User: The target is an archaeal adenosylmethionine decarboxylase: MNIKYLYAKLNGCRPDKLADEKVLVRLLDDISSEINVHVVKRMSHYYGPGVSVVFLLAESHISVHTWPELGFADFEIVSCTGNSDVNKGLEMAAKALGATKVDKQISEYKQNVPVINIRKRRESKI

The starting design is a 65-residue minibinder: SEEDEEIELIERLIKFSLSVIRRRIEDIIARGNLSEDDKKRFRQFMSELEKEAKRFLIRLRRRSR

Modelled complex:
Amino acid sequence: MNIKYLYAKLNGCRPDKLADEKVLVRLLDDISSEINVHVVKRMSHYYGPGVSVVFLLAESHISVHTWPELGFADFEIVSCTGNSDVNKGLEMAAKALGATKVDKQISEYKQNVPVINIRKRRESKI
Amino acid sequence: SEEDEEIELIERLIKFSLSVIRRRIEDIIARGNLSEDDKKRFRQFMSELEKEAKRFLIRLRRRSR
């Protein structure tokens, strides 16, 4: 199983957006709707002045953590399918927060703990 | 069963996401000037998220009977 992990550093963001818990929760709701994923739980925390928002999805998550004093946000999407539109999610986040610089990394990650034959086992039934 | 194996895979994926989230939360706690009350709330936030993930997995297993 390949896990696609998008991690992005958003710089030059608007501090008023980064400090607003409601704005950030709405942003993640909008992203979840756009990329058509099922949200299991929405959680957020204001830790002054920054905010953390985490959406637990059926097989993954989306998160944002902010530092308004730095104009900086950490954005993550984990996807367990090759077809998730993680780049659209990042585009929406950068636009909503007014980021002037975006540094993204996309990594693929194999789930190693005793699933070495999952794909082979499923395909062998065909 | 194939359903049980699929559910086990989903469980591992959820645990991976929880570990990523936990790492970020612990980084925030370690680097921020958070009050002890805020640190407690962050840890409660993480605990609640883990409980919700467990509830989801239990419901998933019940549907697969």

Where does it sit?

Model: Its two helices lie across a face of the target made mostly of strands. The first runs over target Ile3, Tyr5, Tyr7 and His61, and the second over Val40, Met43, Val54 and Tyr47. Every structure and outcome here is computed, and none comes from a binding measurement.

User: The first step is V20L. Binder Val20, in the first helix, touches target Tyr5 and His61. What happens?

Model: Predicted binding is improved, and Leu20 enters the working design. It touches the same rings, and its longer side chain probably fills the space beside them better.

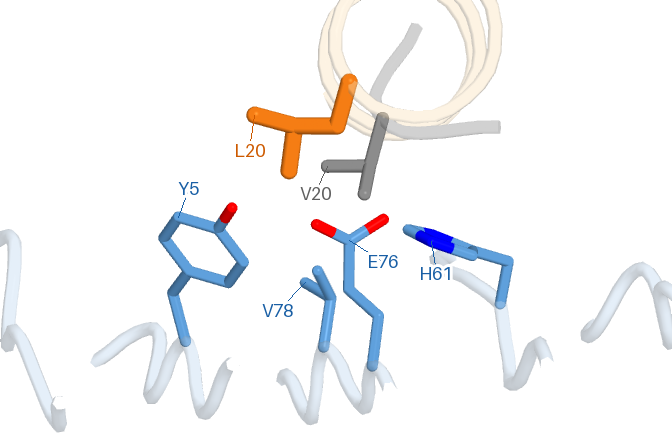
V20L beside target Tyr5 and His61, with the old side chain gray, the new one orange and target residues blue. In every panel, a dashed line is a polar contact in that particular model; the discussion ignores those that don't recur across predictions.

User: What about L20M, replacing that leucine against Tyr5 and His61?

Model: Predicted binding is reduced, so leucine stays. Methionine reaches both rings, but binder Phe16 loses target Tyr109. Shape seems to matter as well as length, with branched leucine fitting better than a flexible chain.

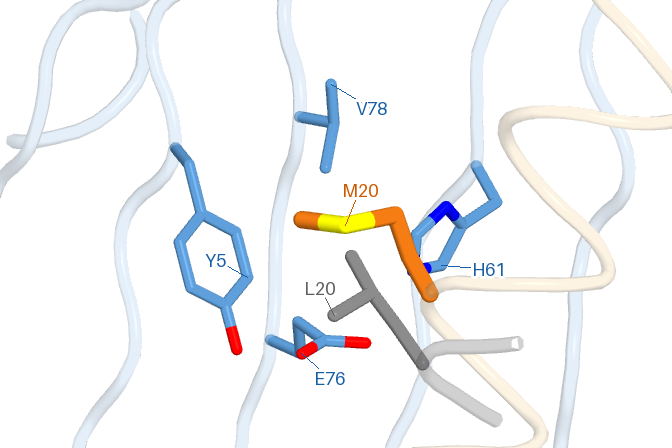
L20M with target Tyr5, His61, Glu76 and Val78.

User: Binder Ile25, in the same helix, only grazes target His65. What does I25M do?

Model: It reduces predicted binding and is dropped. Methionine also just brushes His65, while binder Arg24 gains a salt bridge to target Asp74. These contacts don't explain the loss.

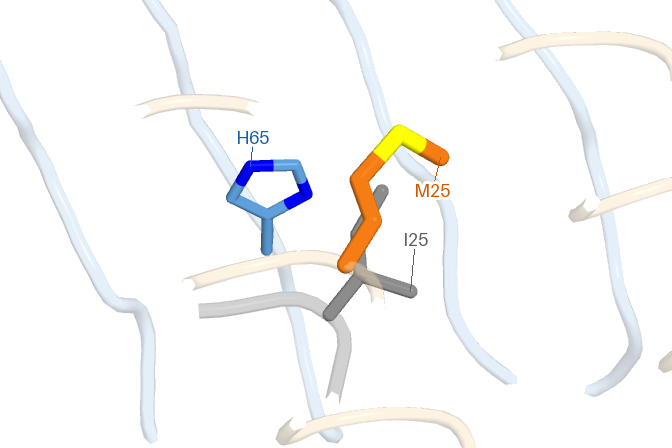
I25M near target His65.

User: Next door, Arg24 hydrogen-bonds to target Tyr7 and forms a salt bridge with Glu76. How does R24P fare?

Model: Predicted binding is reduced, and Arg24 is kept. Proline touches target His65 instead, and the binder shifts. Losing the polar links probably hurts, and proline may also distort the helix because it lacks a backbone NH.

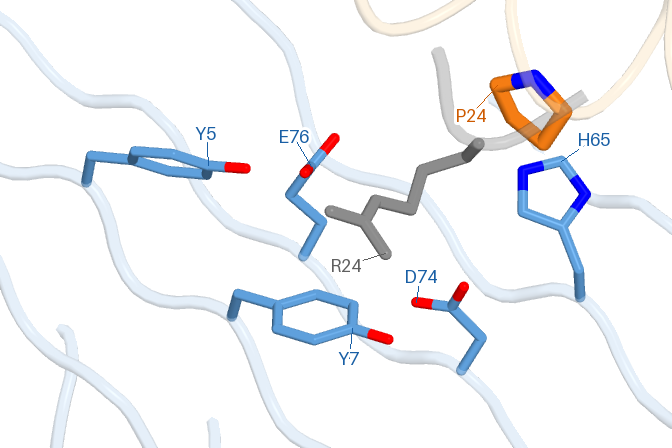
R24P with target Tyr7, His65, Asp74 and Glu76.

User: And I21T? Binder Ile21 rests on target Val54 and His61.

Model: Predicted binding is greatly reduced, so isoleucine remains. No reliable placement emerges for the binder, leaving threonine's contacts unknown. A smaller, polar side chain plausibly leaves this nonpolar spot poorly covered.

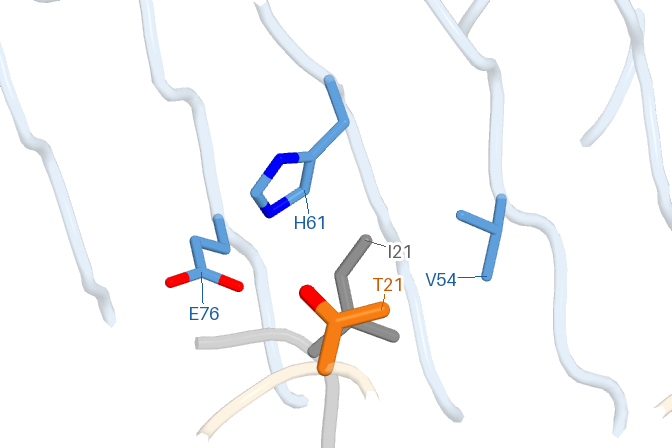
I21T with target Val54, His61 and Glu76.

User: In the second helix, binder Leu49 lies against target Met43 and Val54. What comes of L49D?

Model: This greatly reduces predicted binding and is not kept. The binder's position is again too uncertain to read contacts from. Burying a charge against these greasy side chains would likely be costly.

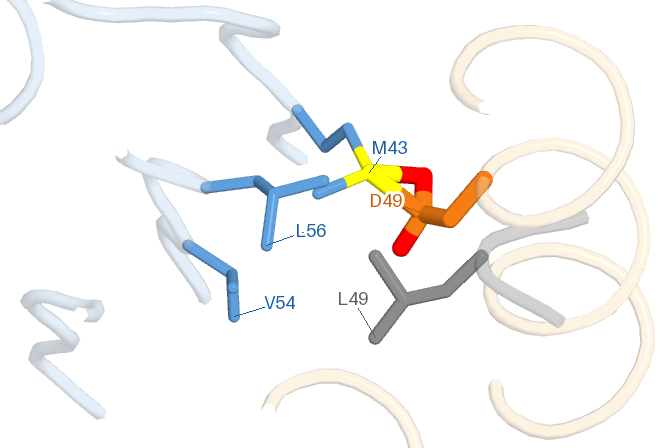
L49D with target Met43, Val54 and Leu56.

User: Near the binder's end, Arg63 makes glancing contact with target Arg122. Does R63K matter?

Model: Predicted binding is essentially unchanged, and the working design keeps arginine. Lysine finds no lasting partner, suggesting that this position contributes little with either residue.

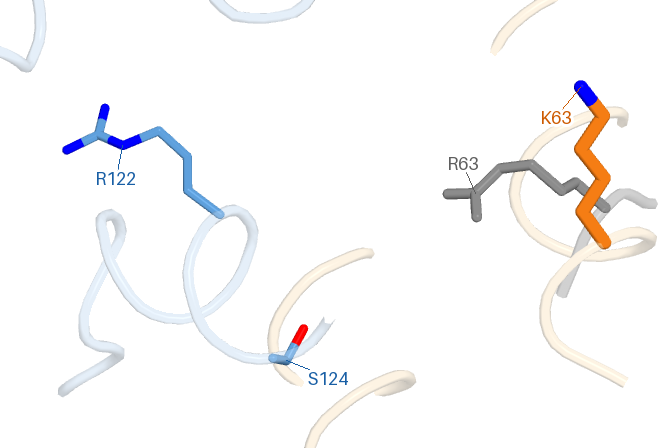
R63K near target Arg122 and Ser124.

User: Early in the first helix, Leu9 contacts target Val113. What about L9P?

Model: With proline, predicted binding is reduced, so Leu9 stays. Pro9 only skims target Asn112 and Val113, and the binder moves, separating its Phe16 from target Tyr109. Lost packing and a disturbed helix could both contribute.

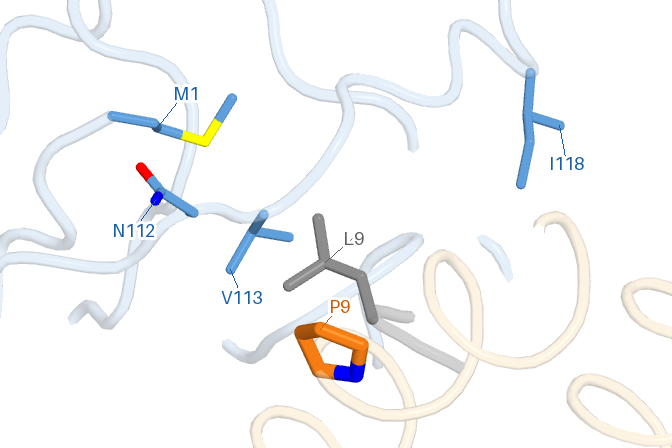
L9P with target Met1, Asn112, Val113 and Ile118.

User: Binder Phe56, in the second helix, sits against target Val40 and Ala58. What does F56Y bring?

Model: Predicted binding is improved, and Tyr56 joins Leu20 in the working design. The ring keeps both contacts, and the residue now hydrogen-bonds to the backbone of Ala58. That bond, presumably through the added hydroxyl, is the likely benefit, though binder Ile14 also gains target Leu56 and Glu59.

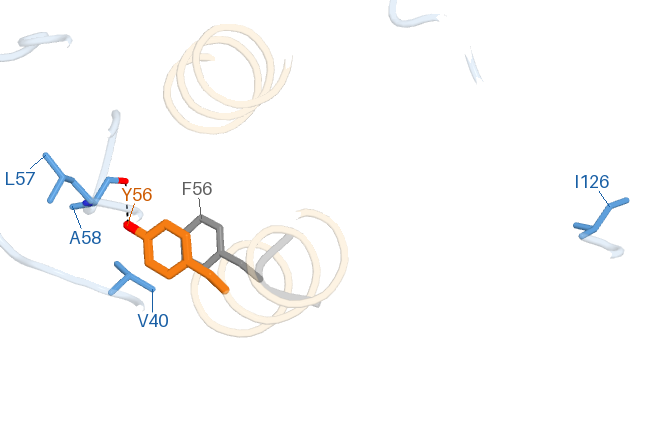
F56Y with target Val40, Leu57 and Ala58.

User: Back in the first helix, Leu13 touches target Ile3, Glu59, Cys80 and Val113. How does L13E turn out?

Model: Predicted binding is greatly reduced, and the change is discarded. Glutamate contacts target Met1, Glu59 and Cys80. Its negative charge is probably unwelcome next to Glu59, in otherwise largely nonpolar surroundings.

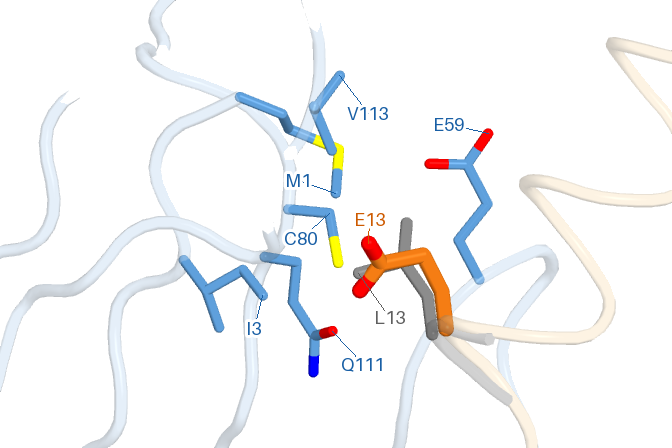
L13E with target Met1, Ile3, Glu59 and Cys80.

User: What if Y56V replaces the binder tyrosine that covers target Val40 and bonds to Ala58?

Model: That greatly reduces predicted binding, so Tyr56 stays. Valine reaches only Val40, the hydrogen bond disappears and the binder shifts. A large ring seems necessary to span this patch.

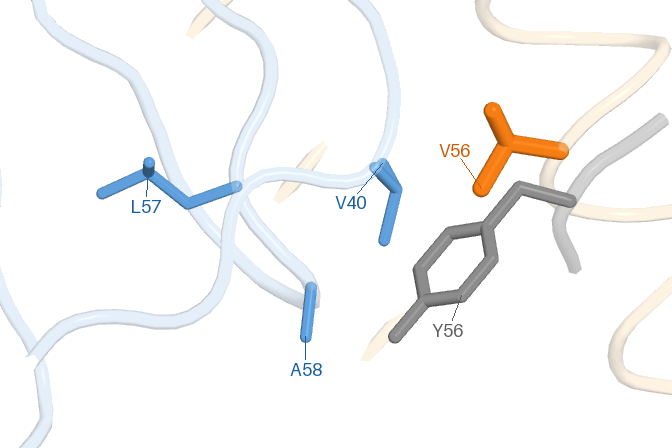
Y56V with target Val40, Leu57 and Ala58.

User: Binder Leu49 still contacts target Met43 and Val54. What happens with L49V?

Model: Here predicted binding is improved, and Val49 is carried forward. It keeps both partners, while binder Glu6 and Ile10 gain target Ile116 and Ile118. A smaller side chain may let the helices settle differently, provided it stays nonpolar, as the aspartate result suggests.

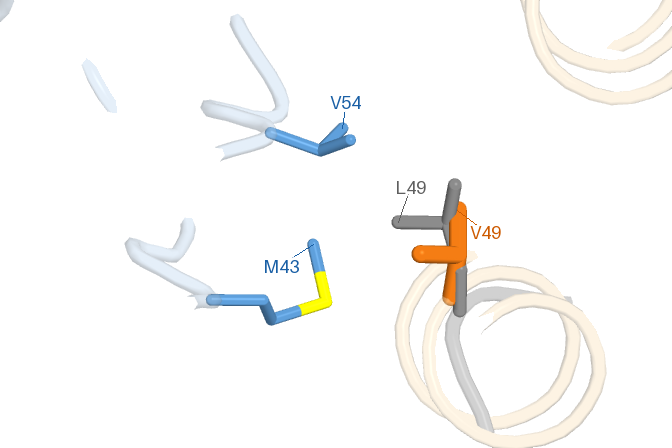
L49V with target Met43 and Val54, the old binder overlaid on the new pose.

User: Binder Leu13 now touches target Met1, Ile3, Glu59 and Cys80. What about L13N?

Model: Predicted binding is about unchanged, and leucine is retained. Asparagine keeps Glu59 and Cys80 but loses the others. Tolerance of a neutral polar residue suggests that glutamate's problem is its charge, although that comparison has leucine rather than valine at binder position 49.

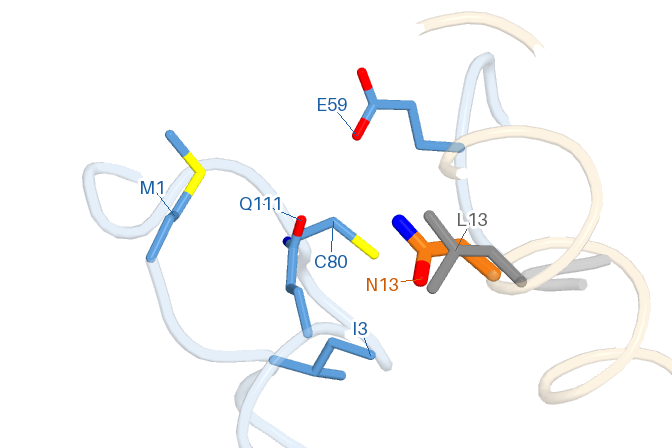
L13N with target Met1, Ile3, Glu59 and Cys80.

User: And L13I, for the same leucine with the same neighbors?

Model: This too leaves predicted binding roughly unchanged, so the working design stands. Isoleucine touches target Ile3 and Cys80, and the binder shifts. The position appears to accept several uncharged shapes.

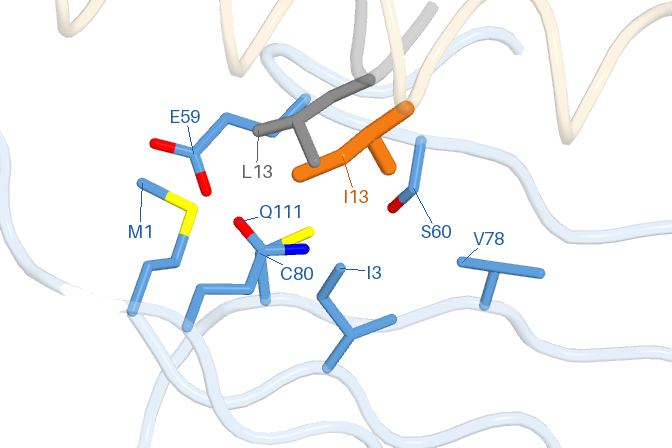
L13I with target Met1, Ile3, Glu59 and Cys80.

User: One helical turn along, binder Phe16 leans on target Tyr109. What does F16E do?

Model: Predicted binding is essentially unchanged, and Phe16 stays. Glutamate gives up Tyr109 and hydrogen-bonds to target Tyr5, which may offset the lost packing.

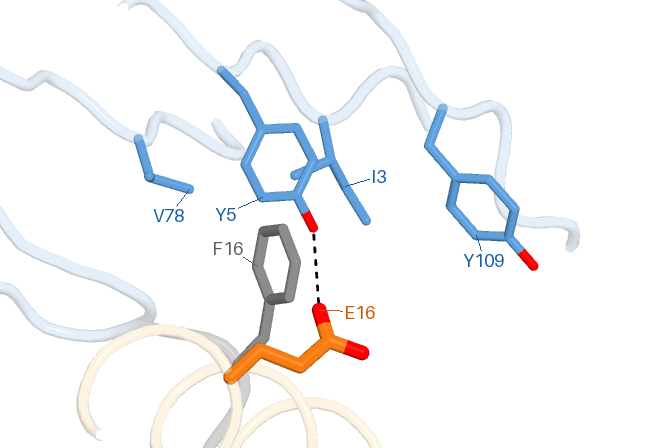
F16E with target Ile3, Tyr5, Val78 and Tyr109.

User: Binder Arg24 has its hydrogen bond to target Tyr7 and salt bridge to Glu76. How does R24I compare?

Model: It reduces predicted binding and is left out. Like proline, isoleucine touches target His65 and makes neither polar link. Since isoleucine fits into a helix far more easily, the shared loss probably reflects arginine's missing charge and reach.

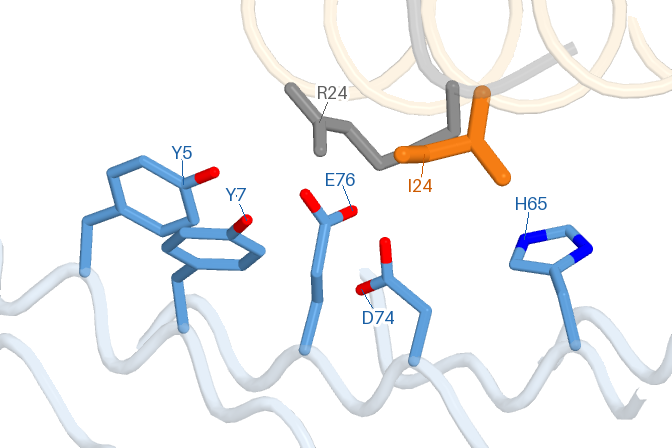
R24I with target Tyr7, His65, Asp74 and Glu76.

User: Which design is best overall?

Model: The one combining V20L, F56Y and L49V. Its predicted binding is greatly improved over the start, and its interface is modelled with confidence.

Its sequence is: SEEDEEIELIERLIKFSLSLIRRRIEDIIARGNLSEDDKKRFRQFMSEVEKEAKRYLIRLRRRSR

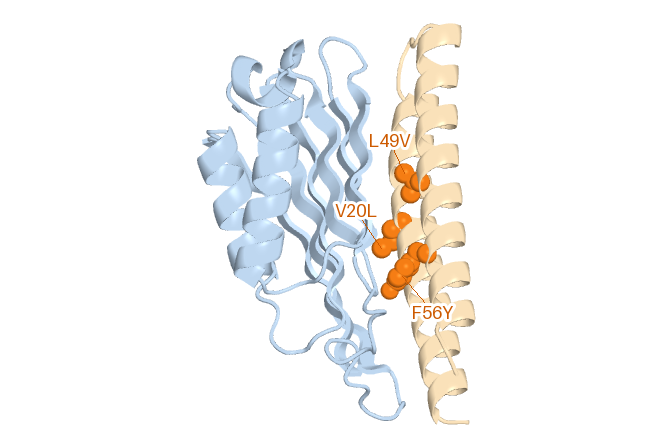
The final complex, with the target pale blue, the binder pale orange and side chains that differ from the start as orange spheres.

User: What does this target want from a binder?

Model: The predictions favor a nonpolar core with well-placed polar links around it. In the core, they prefer binder Leu20 against target Tyr5 and His61, Ile21 against Val54 and His61, and compact Val49 against Met43 and Val54. Binder Tyr56 supplies a ring over target Val40 and a hydrogen bond to the Ala58 backbone, while Arg24 provides a long, positive side chain for target Tyr7 and Glu76. Binder Ser17, Ile28 and Phe45 also sit in the modelled interface, but no step tests them.

Binder positions 16 and 63 tolerate the changes tried, and position 13 accepts leucine, isoleucine or asparagine. The predictions argue against acidic residues at 13 or 49, threonine at 21, methionine at 20 or 25, a small side chain at 56, a nonpolar replacement for Arg24, and proline in the first helix.